Client: The target is a putative monooxygenase from Paracoccaceae.
Target sequence: MALTILAQVRAVSGTEDQTRAEMTKLLAPTRAEAGCLFYDFYADNNDPCLFLFFEEWESRAHLEAHLQSPHLQACRAATADLGLTWVVNELSKVE
The starting antibody Fv, with each chain numbered sequentially from its first residue: VH: QVQLQESGGGLVQPRGSLKLSCAASGFTFSDYSMNWVRQAPGKGLEWVARIRKKLLNYATYYADSVRDRFTISRDDSQSMLYLQMNNLKTEDTGIYYCVRENKLGNLAYWGQGTTLTVSS VL: DIQLTQSPSSLAVSAGEKVTMNCKSSQNLDKYYLAFIYLAWYRQKPGQSPKLLIYWVSNRASGVPDRFTGSGSGTDFTLTISSVQAEDLAVYYCKQSGNGSTFGGGTKLEIK

Predicted starting complex, target first:
């Protein structure tokens, strides 16, 4: 059963470029993971501090492996001191 | 070497006020978020307040037990952390630790503490 | 508003024994998947300031011996000491972090 994730991250004003740079590093290695169906990163057109990940995984086990991956751990370490806030939704398609 | 030295503790009557200080050295003070953590006699640790580093606009956060009574502040030019405590209660009695975060946001560097006693 | 409940409140073991202590959160800490689980363990030896042992559930802080292991997810977290030594006499606290922080009530470890 595929899992659809929408993850919103908000940077503190003045850290948006650093946040964007660190999050962008996730893209290539995550897209190479087993079970990653897509993994896309967006910047909001109106709020320069707001970013979104839109992602889909083949199974919960694949998502859990992603959460333990070296590249995700590296990103967490690099951004741990930036004061980021997250809202994460696991979604089911209505139509 | 990171050093944190608390001062300003003492004996205060209920509803009194006191200001704690923490002198920091051995690091660039403005690059780190700072915290106060307290410990009542024979009891566990209680986080009290946090003030974020300059990059994060010095945002402040408080435990519910001290909100509106305590004010955390910092002076980066003097490398000083402060805790203004007003309307003190007996349950505020304890050792108050000055704590520096590491770059991962953990409470990694602790001072020796200063003792506050609130008693009639 | 997150509460952390530690168990047991105290225990005594012989040197060389394995020790496991638990921390239970009132809320699921997995919810913020890129914000990581900010669950840490601190040790306070008698008469000393607390020291960071474990951060992000399972990562040892610098200088912490590998006999200390953290694990868990969701609401349930564990600190394990694989072979207790006399110097491990202390109170152990779990802590969760967000903008502010919450400590658990502590587990006192004594060596017989």
């Amino acid at each position: 059963m595929a899992l659809t994730i929408l993850a919103q991250v908000r940077a503190v004003s003045g850290t948006e470029d650093q946040t964007r740079a660190e999050m962008t590093k996730l893209l290539a290695p995550t897209r190479a993971e087993a079970g990653c169906l897509f993994y896309d990163f967006y910047a909001d057109n109106n709020d320069p501090c707001l970013f979104l990940f839109f992602e889909e995984w083949e199974s919960r086990a694949h998502l859990e492996a992603h959460l333990q991956s070296p590249h995700l751990q590296a990103c967490r370490a690099a951004t741990a001191d930036l004061g980021l806030t997250w809202v994460v939704n696991e979604l089911s398609k209505v139509e | 070497q990171v050093q944190l030295q608390e001062s300003g503790g003492g004996l205060v009557q209920p509803r009194g006020s006191l200001k704690l200080s923490c002198a920091a050295s051995g690091f660039t003070f403005s690059d780190y978020s700072m915290n106060w953590v307290r410990q009542a006699p024979g009891k566990g640790l209680e986080w009290v307040a946090r003030i974020r580093k300059k990059l994060l606009n010095y945002a402040t956060y408080y435990a519910d037990s001290v909100r509106d009574r305590f004010t955390i502040s910092r002076d980066d030019s003097q490398s000083m952390l402060y805790l203004q405590m007003n309307n003190l209660k007996t349950e505020d009695t304890g050792i108050y630790y000055c704590v520096r975060e590491n770059k991962l946001g953990n409470l990694a560097y602790w001072g020796q503490g200063t003792t506050l006693t609130v008693s009639s | 508003d997150i509460q952390l409940t530690q168990s047991p409140s105290s225990l005594a073991v012989s040197a060389g024994e394995k020790v496991t202590m638990n921390c239970k959160s009132s809320q699921n800490l997995d919810k913020y998947y890129l914000a990581f689980i900010y669950l840490a363990w601190y040790r306070q030896k008698p008469g000393q300031s607390p020291k960071l042992l474990i951060y992000w559930v399972s990562n040892r802080a610098s200088g912490v011996p590998d006999r200390f292991t953290g694990s868990g997810s969701g609401t349930d977290f564990t600190l394990t000491i694989s072979s207790v030594q006399a110097e491990d006499l202390a109170v152990y606290y779990c802590k969760q972090s967000g903008n502010g922080s919450t400590f658990g009530g502590g587990t006192k470890l004594e060596i017989k």
All structures and binding effects discussed here are computed, not measured, and could be wrong. The first mutation is L104P in CDR-H3 of the VH. How does it compare with the starting antibody, which is the parent sequence for now?

Consultant: L104P is predicted to be neutral, so the parent sequence stays as it is. In the parent, VH L104 makes only light contact with the target's A77 and A80. The proline packs against A80 and D81 instead, while VL W56 loses its packing on the target's A77. One modest nonpolar contact seems to be traded for another, which may be why little changes.

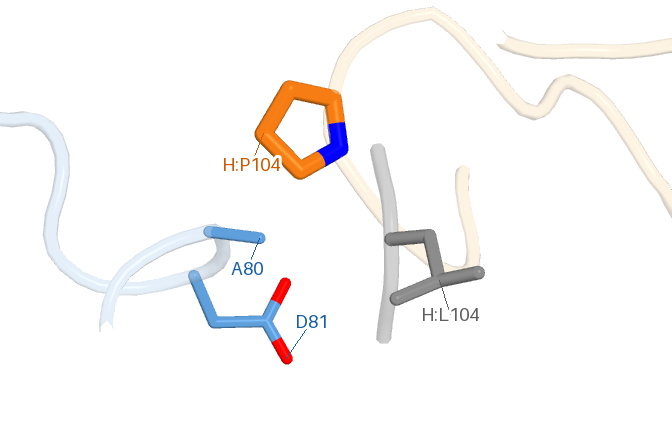
Close-up of VH L104P, with the old side chain in gray, the new one in orange and the target's A80 and D81 in blue. Only one of the repeated predictions is pictured each time, with dashes for its possible hydrogen bonds; the discussion ignores those that don't recur across predictions.

Client: Now the VL, in CDR-L1. What does Y33R do to the same parent?

Consultant: It is predicted to be strongly deleterious, and the parent is kept. VL Y33 packs on the target's L67 and V88, and its backbone hydrogen-bonds to the target's R76. With arginine there, the model no longer settles on a believable bound pose, so there are no new contacts to read. A likely reason is that a charged side chain is a poor replacement for an aromatic ring resting on leucine and valine.

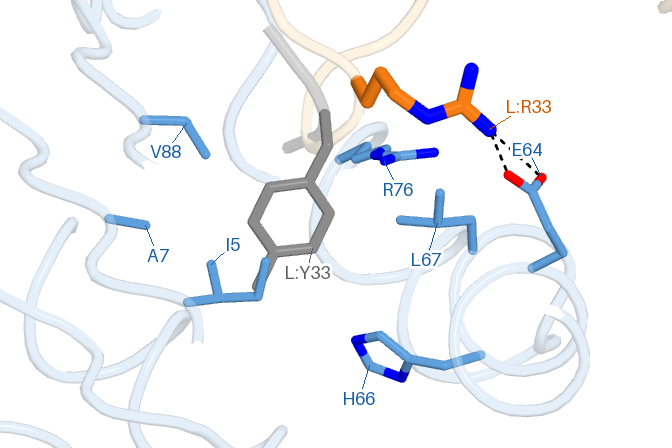
Close-up of VL Y33R, with the target's I5, A7, E64, H66, L67, R76 and V88.

Client: The next variant combines three VH mutations: L56V in CDR-H2, with N102R and K103R in CDR-H3. Does the set help?

Consultant: No, the set is predicted to be strongly deleterious, and the parent is unchanged. Before the change, VH L56 packs on the target's V12, L82 and G83. VH N102 lightly touches the target's D81, and VH K103 lightly touches A80 and D81. Afterwards the bound pose is lost. Valine is smaller than leucine and may fill the contact with V12 and L82 less well, but the three mutations come together, so the blame can't be assigned.

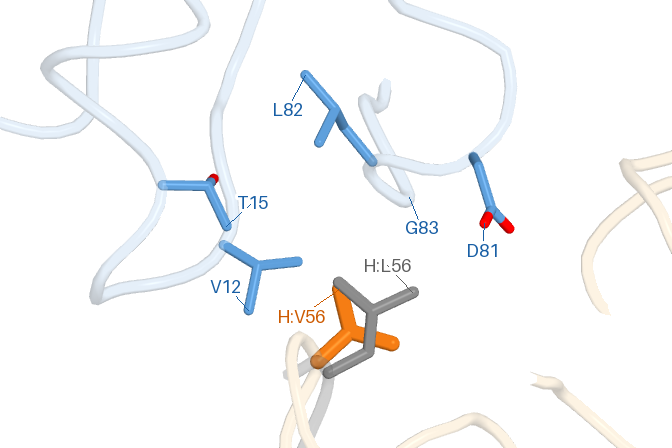
Close-up of VH L56V, with the target's V12, T15, D81, L82 and G83.

Client: What about another triple, VH L104Y with VL Y32I and VL F36Y?

Consultant: This one is also predicted to be strongly deleterious, so it is not carried forward. In the parent, VL F36 packs on the target's Q73 and R76, whereas VH L104 and VL Y32 make only light contacts, with A77 and A80 and with W86 respectively. The variant has no reliable pose. Nothing in the old contacts singles out a culprit, and the result doesn't show that any one of the three is harmful alone.

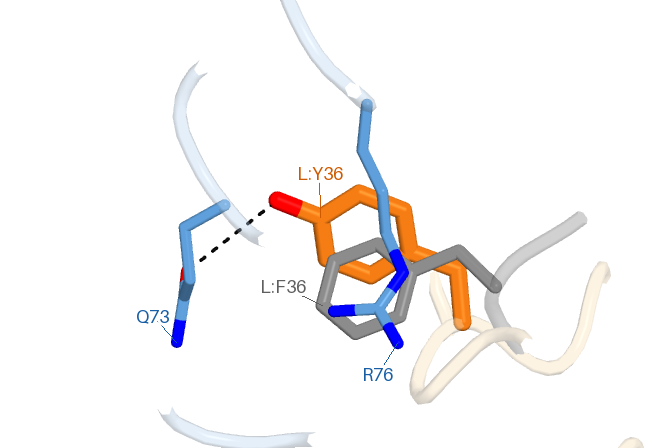
Close-up of VL F36Y, with the target's Q73 and R76.

Client: Position 36 of the VL can be tested by itself. How does F36M fare?

Consultant: F36M is predicted to be neutral, and the parent sequence stands. The phenylalanine packs on the target's Q73 and R76; the methionine keeps R76 and gives up Q73. Both side chains are sizeable and nonpolar, so an aromatic ring is probably not essential here.

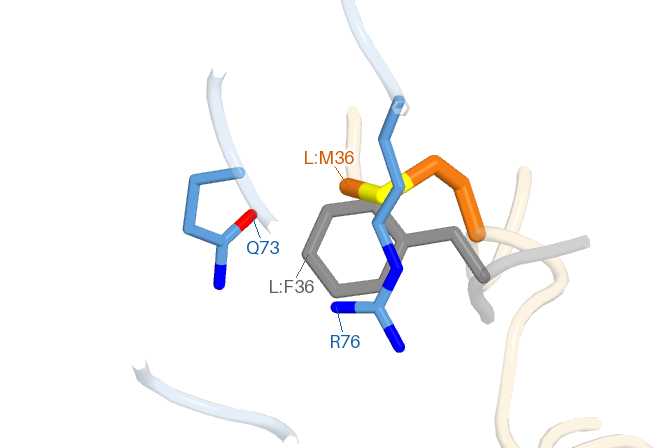
Close-up of VL F36M, with the target's Q73 and R76.

Client: Next, VH N57Y and VH N102A together with VL L34I. What is the prediction?

Consultant: The combination is predicted to be strongly deleterious, and the parent is retained. VL L34 packs on the target's L72 and W86. VH N57 grazes V12 and S13, and VH N102 grazes D81. The variant yields no trustworthy pose. Since three positions change at once, the contacts can't tell us which substitution matters.

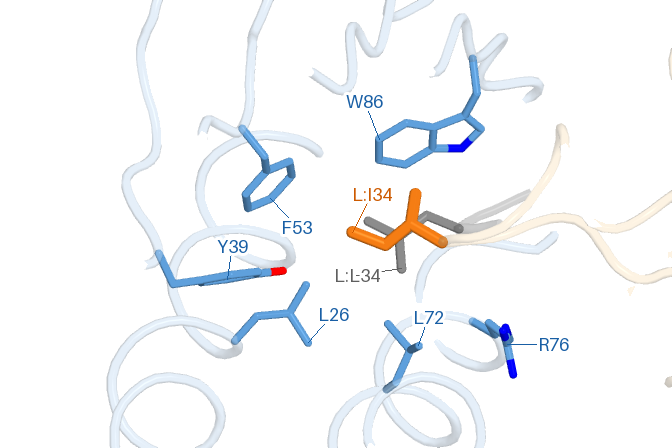
Close-up of VL L34I, with the target's L26, Y39, F53, L72, R76 and W86.

Client: And if VL position 34 changes alone, to tyrosine? That is L34Y.

Consultant: Then the effect is predicted to be neutral, and the parent doesn't change. The tyrosine still packs on the target's W86 but no longer on L72. It adds packing on A7 and E55 and a hydrogen bond to E55, while the neighbouring VL Y33 picks up L63. The new contacts may simply offset the lost one. This part of the target evidently accommodates a larger aromatic side chain in the model.

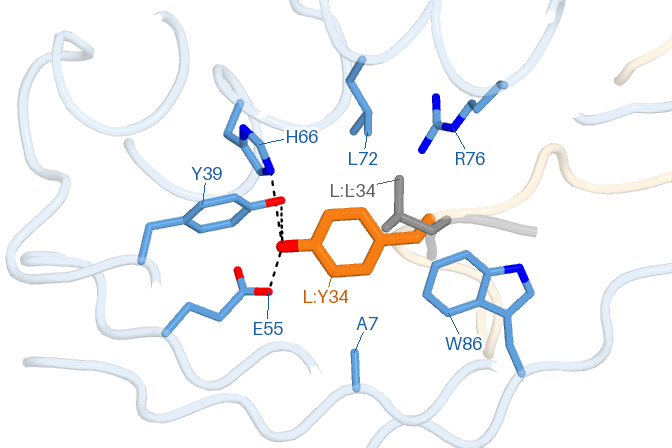
Close-up of VL L34Y, with the target's A7, Y39, E55, H66, L72, R76 and W86.

Client: Does removing a hydroxyl at the end of the same loop matter, with VL Y38F?

Consultant: Y38F is predicted to be neutral, leaving the parent in place. VL Y38 makes only a light contact with the target's A80, and the phenylalanine makes no steady contact at all. So little was at stake that a flat result is unsurprising.

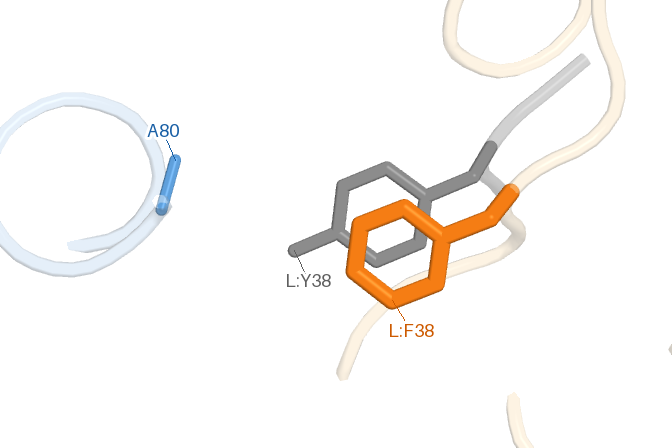
Close-up of VL Y38F, with the target's A80.

Client: Back to CDR-H2 of the VH. What does N57H do alone?

Consultant: N57H is predicted to be strongly beneficial, and it becomes part of the parent sequence. VH N57 only grazes the target's V12 and S13. The histidine side chain forms a hydrogen bond to the backbone of S13. A polar side chain that replaces a glancing touch with a specific bond is a plausible source of the gain.

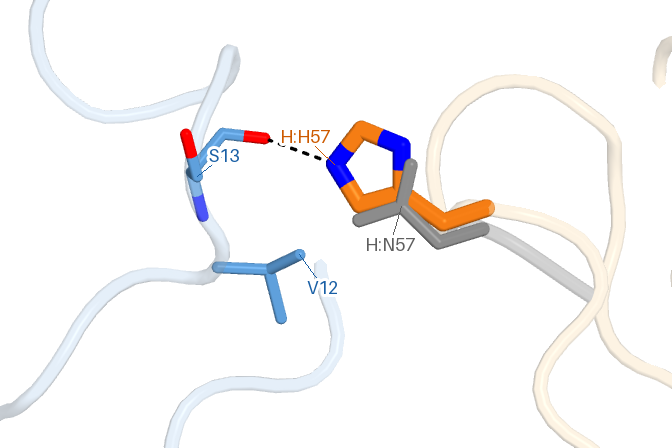
Close-up of VH N57H, with the target's V12 and S13.

Client: With VH H57 in the parent, how does VL L34F behave?

Consultant: On this parent, L34F is predicted to be neutral, so it is not adopted. VL L34 packs on the target's W86. The phenylalanine keeps that contact, and its backbone also hydrogen-bonds to the target's R76. The extra bond doesn't translate into a predicted improvement, and the contacts don't say why.

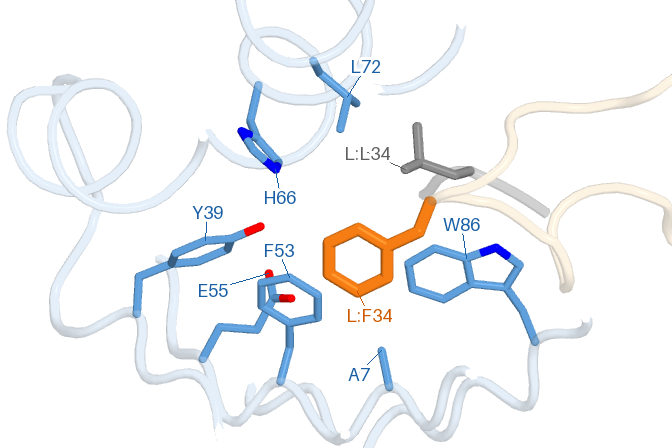
Close-up of VL L34F, with the target's A7, Y39, F53, E55, H66, L72 and W86.

Client: What happens with VH L56R, VL Y33V and VL L34M in one variant?

Consultant: Together they are predicted to be strongly deleterious, and the parent stays. In this parent, VL Y33 packs on the target's I5, A7, L67 and V88 and hydrogen-bonds to E55. VH L56 packs on V12 and L82, and VL L34 packs on W86. The variant gives no dependable pose. Valine has no polar group with which to replace tyrosine's bond to E55, and arginine puts charge beside V12 and L82. Either could contribute, but the variant doesn't separate them.

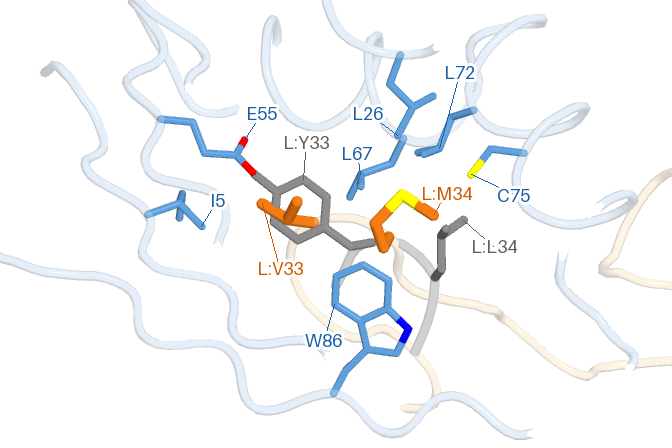
Close-up of VL Y33V and VL L34M, with the target's I5, L26, E55, L67, L72, C75 and W86.

Client: Then test VH position 56 in isolation, with L56E.

Consultant: L56E alone is predicted to be strongly deleterious, and the parent is kept. The leucine packs on the target's V12 and L82, and with glutamate the model finds no convincing bound arrangement. Here the result does belong to a single mutation. The probable reason is that a negative charge is badly suited to a nonpolar contact with valine and leucine.

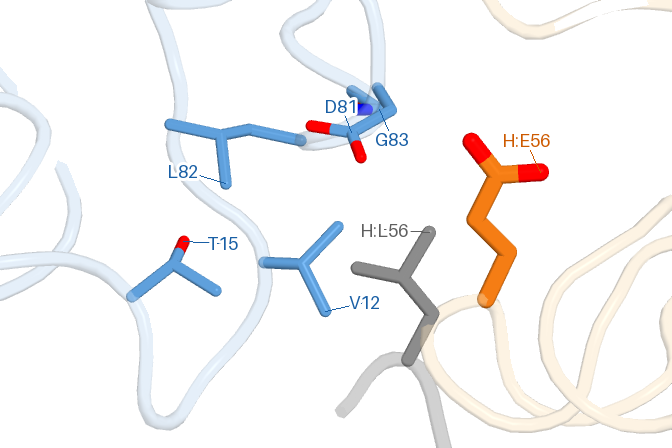
Close-up of VH L56E, with the target's V12, T15, D81, L82 and G83.

Client: What does VH G105A, in CDR-H3, do?

Consultant: G105A is predicted to be beneficial, and it joins N57H in the parent sequence. VH G105 has no steady contact with the target, and the alanine only brushes A80. Elsewhere, VH E101 is no longer held close to the target's D81. Both are negatively charged, so easing that repulsion may help, though the direct contacts of residue 105 explain little.

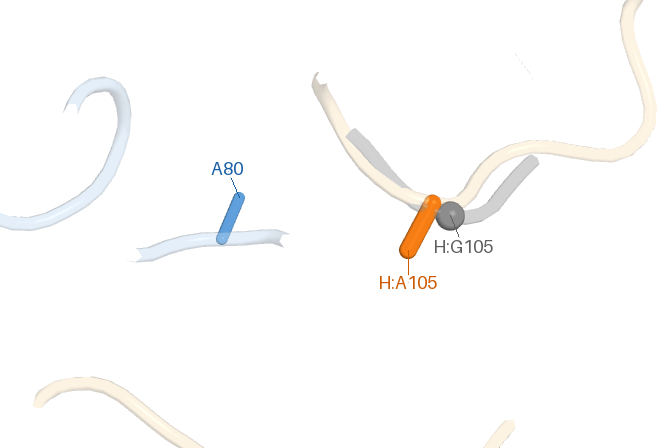
Close-up of VH G105A, with the target's A80.

Client: On that new parent, consider three CDR-L1 mutations in the VL: K31G, L34F and F36V.

Consultant: The trio is predicted to be neutral overall, so the parent remains. The contacts shift considerably all the same. VL F34 packs on the target's M23, L72, C75, R76 and W86, with a backbone hydrogen bond to R76, where leucine packs on L72 and W86. VL V36 packs on R76 rather than W86. VL Y32 gains packing on V88 and E90 and a hydrogen bond to E90. VL residue 31 has no steady contact before or after. Why so many added contacts bring no predicted gain is not clear from the model.

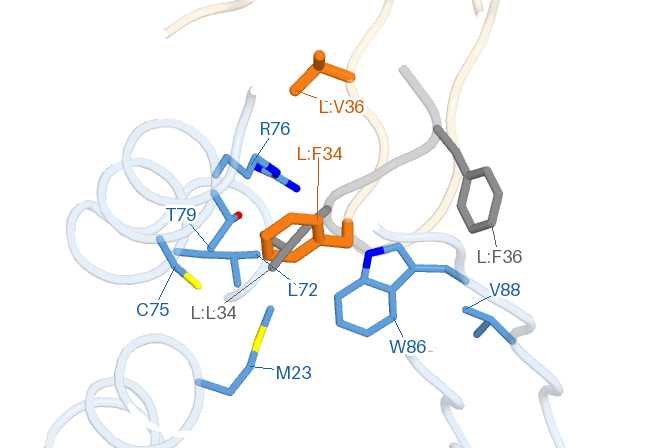
Close-up of VL L34F and VL F36V, with the target's M23, L72, C75, R76, T79, W86 and V88.

Client: Keep L34F and F36V, leave K31 alone, and add VL A35E. How does that variant compare with the same parent?

Consultant: This variant is predicted to be beneficial, and all three mutations enter the parent sequence. VL F34 and V36 make the same contacts as in the previous variant, and VL Y32 again packs on V88 and hydrogen-bonds to E90. VL A35 lightly touches the target's W86, while E35 packs on it. The difference from the previous variant could come from gaining E35, from keeping K31, or from both, so A35E can't claim the credit alone.

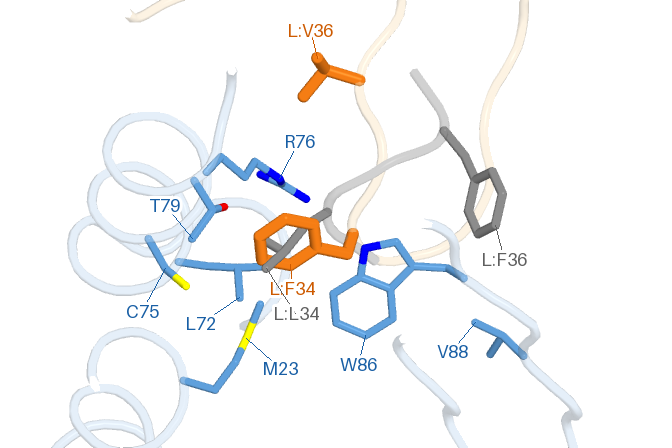
Close-up of VL L34F and VL F36V, with the target's M23, L72, C75, R76, T79, W86 and V88.

Client: Which design is the overall best, then?

Consultant: It is this last one, carrying VH N57H and G105A with VL L34F, A35E and F36V. It is predicted to be strongly beneficial relative to the starting antibody, with a confident modelled interface.
Final design: VH: QVQLQESGGGLVQPRGSLKLSCAASGFTFSDYSMNWVRQAPGKGLEWVARIRKKLLHYATYYADSVRDRFTISRDDSQSMLYLQMNNLKTEDTGIYYCVRENKLANLAYWGQGTTLTVSS VL: DIQLTQSPSSLAVSAGEKVTMNCKSSQNLDKYYFEVIYLAWYRQKPGQSPKLLIYWVSNRASGVPDRFTGSGSGTDFTLTISSVQAEDLAVYYCKQSGNGSTFGGGTKLEIK

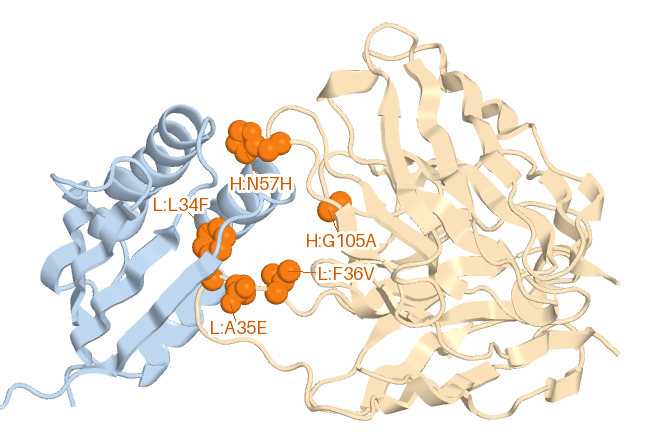
The whole final complex, with the target in pale blue, the binder in pale orange and the side chains that differ from the start as orange spheres.

Client: What does this target want from a binder?

Consultant: The predictions favor two main areas of contact. On the VH side, position 56 wants a nonpolar side chain against the target's V12 and L82. Glutamate fails there alone, and valine and arginine appear only in failed combinations. Position 57 favors histidine, bonded to the backbone of S13; tyrosine there is untested alone. VH K53 forms a salt bridge with D81 and L55 packs on T15. Neither was varied, but keeping them looks sensible, as does avoiding more negative charge near D81.

On the VL side, Y33 is the residue to protect. It packs on I5, A7, L67, W86 and V88 and hydrogen-bonds to E55. Arginine fails there alone, and valine fails in company. Position 34 accepts leucine, tyrosine or phenylalanine, facing L72 and W86; isoleucine and methionine remain unresolved. Position 36 tolerates nonpolar side chains beside R76, with methionine neutral alone and valine present in the best design. VL E35 is promising but not proven by itself.

Above all, avoid placing charge where VH L56 or VL Y33 meets the target's nonpolar residues, and don't count contacts as gains: several variants add them without any predicted benefit.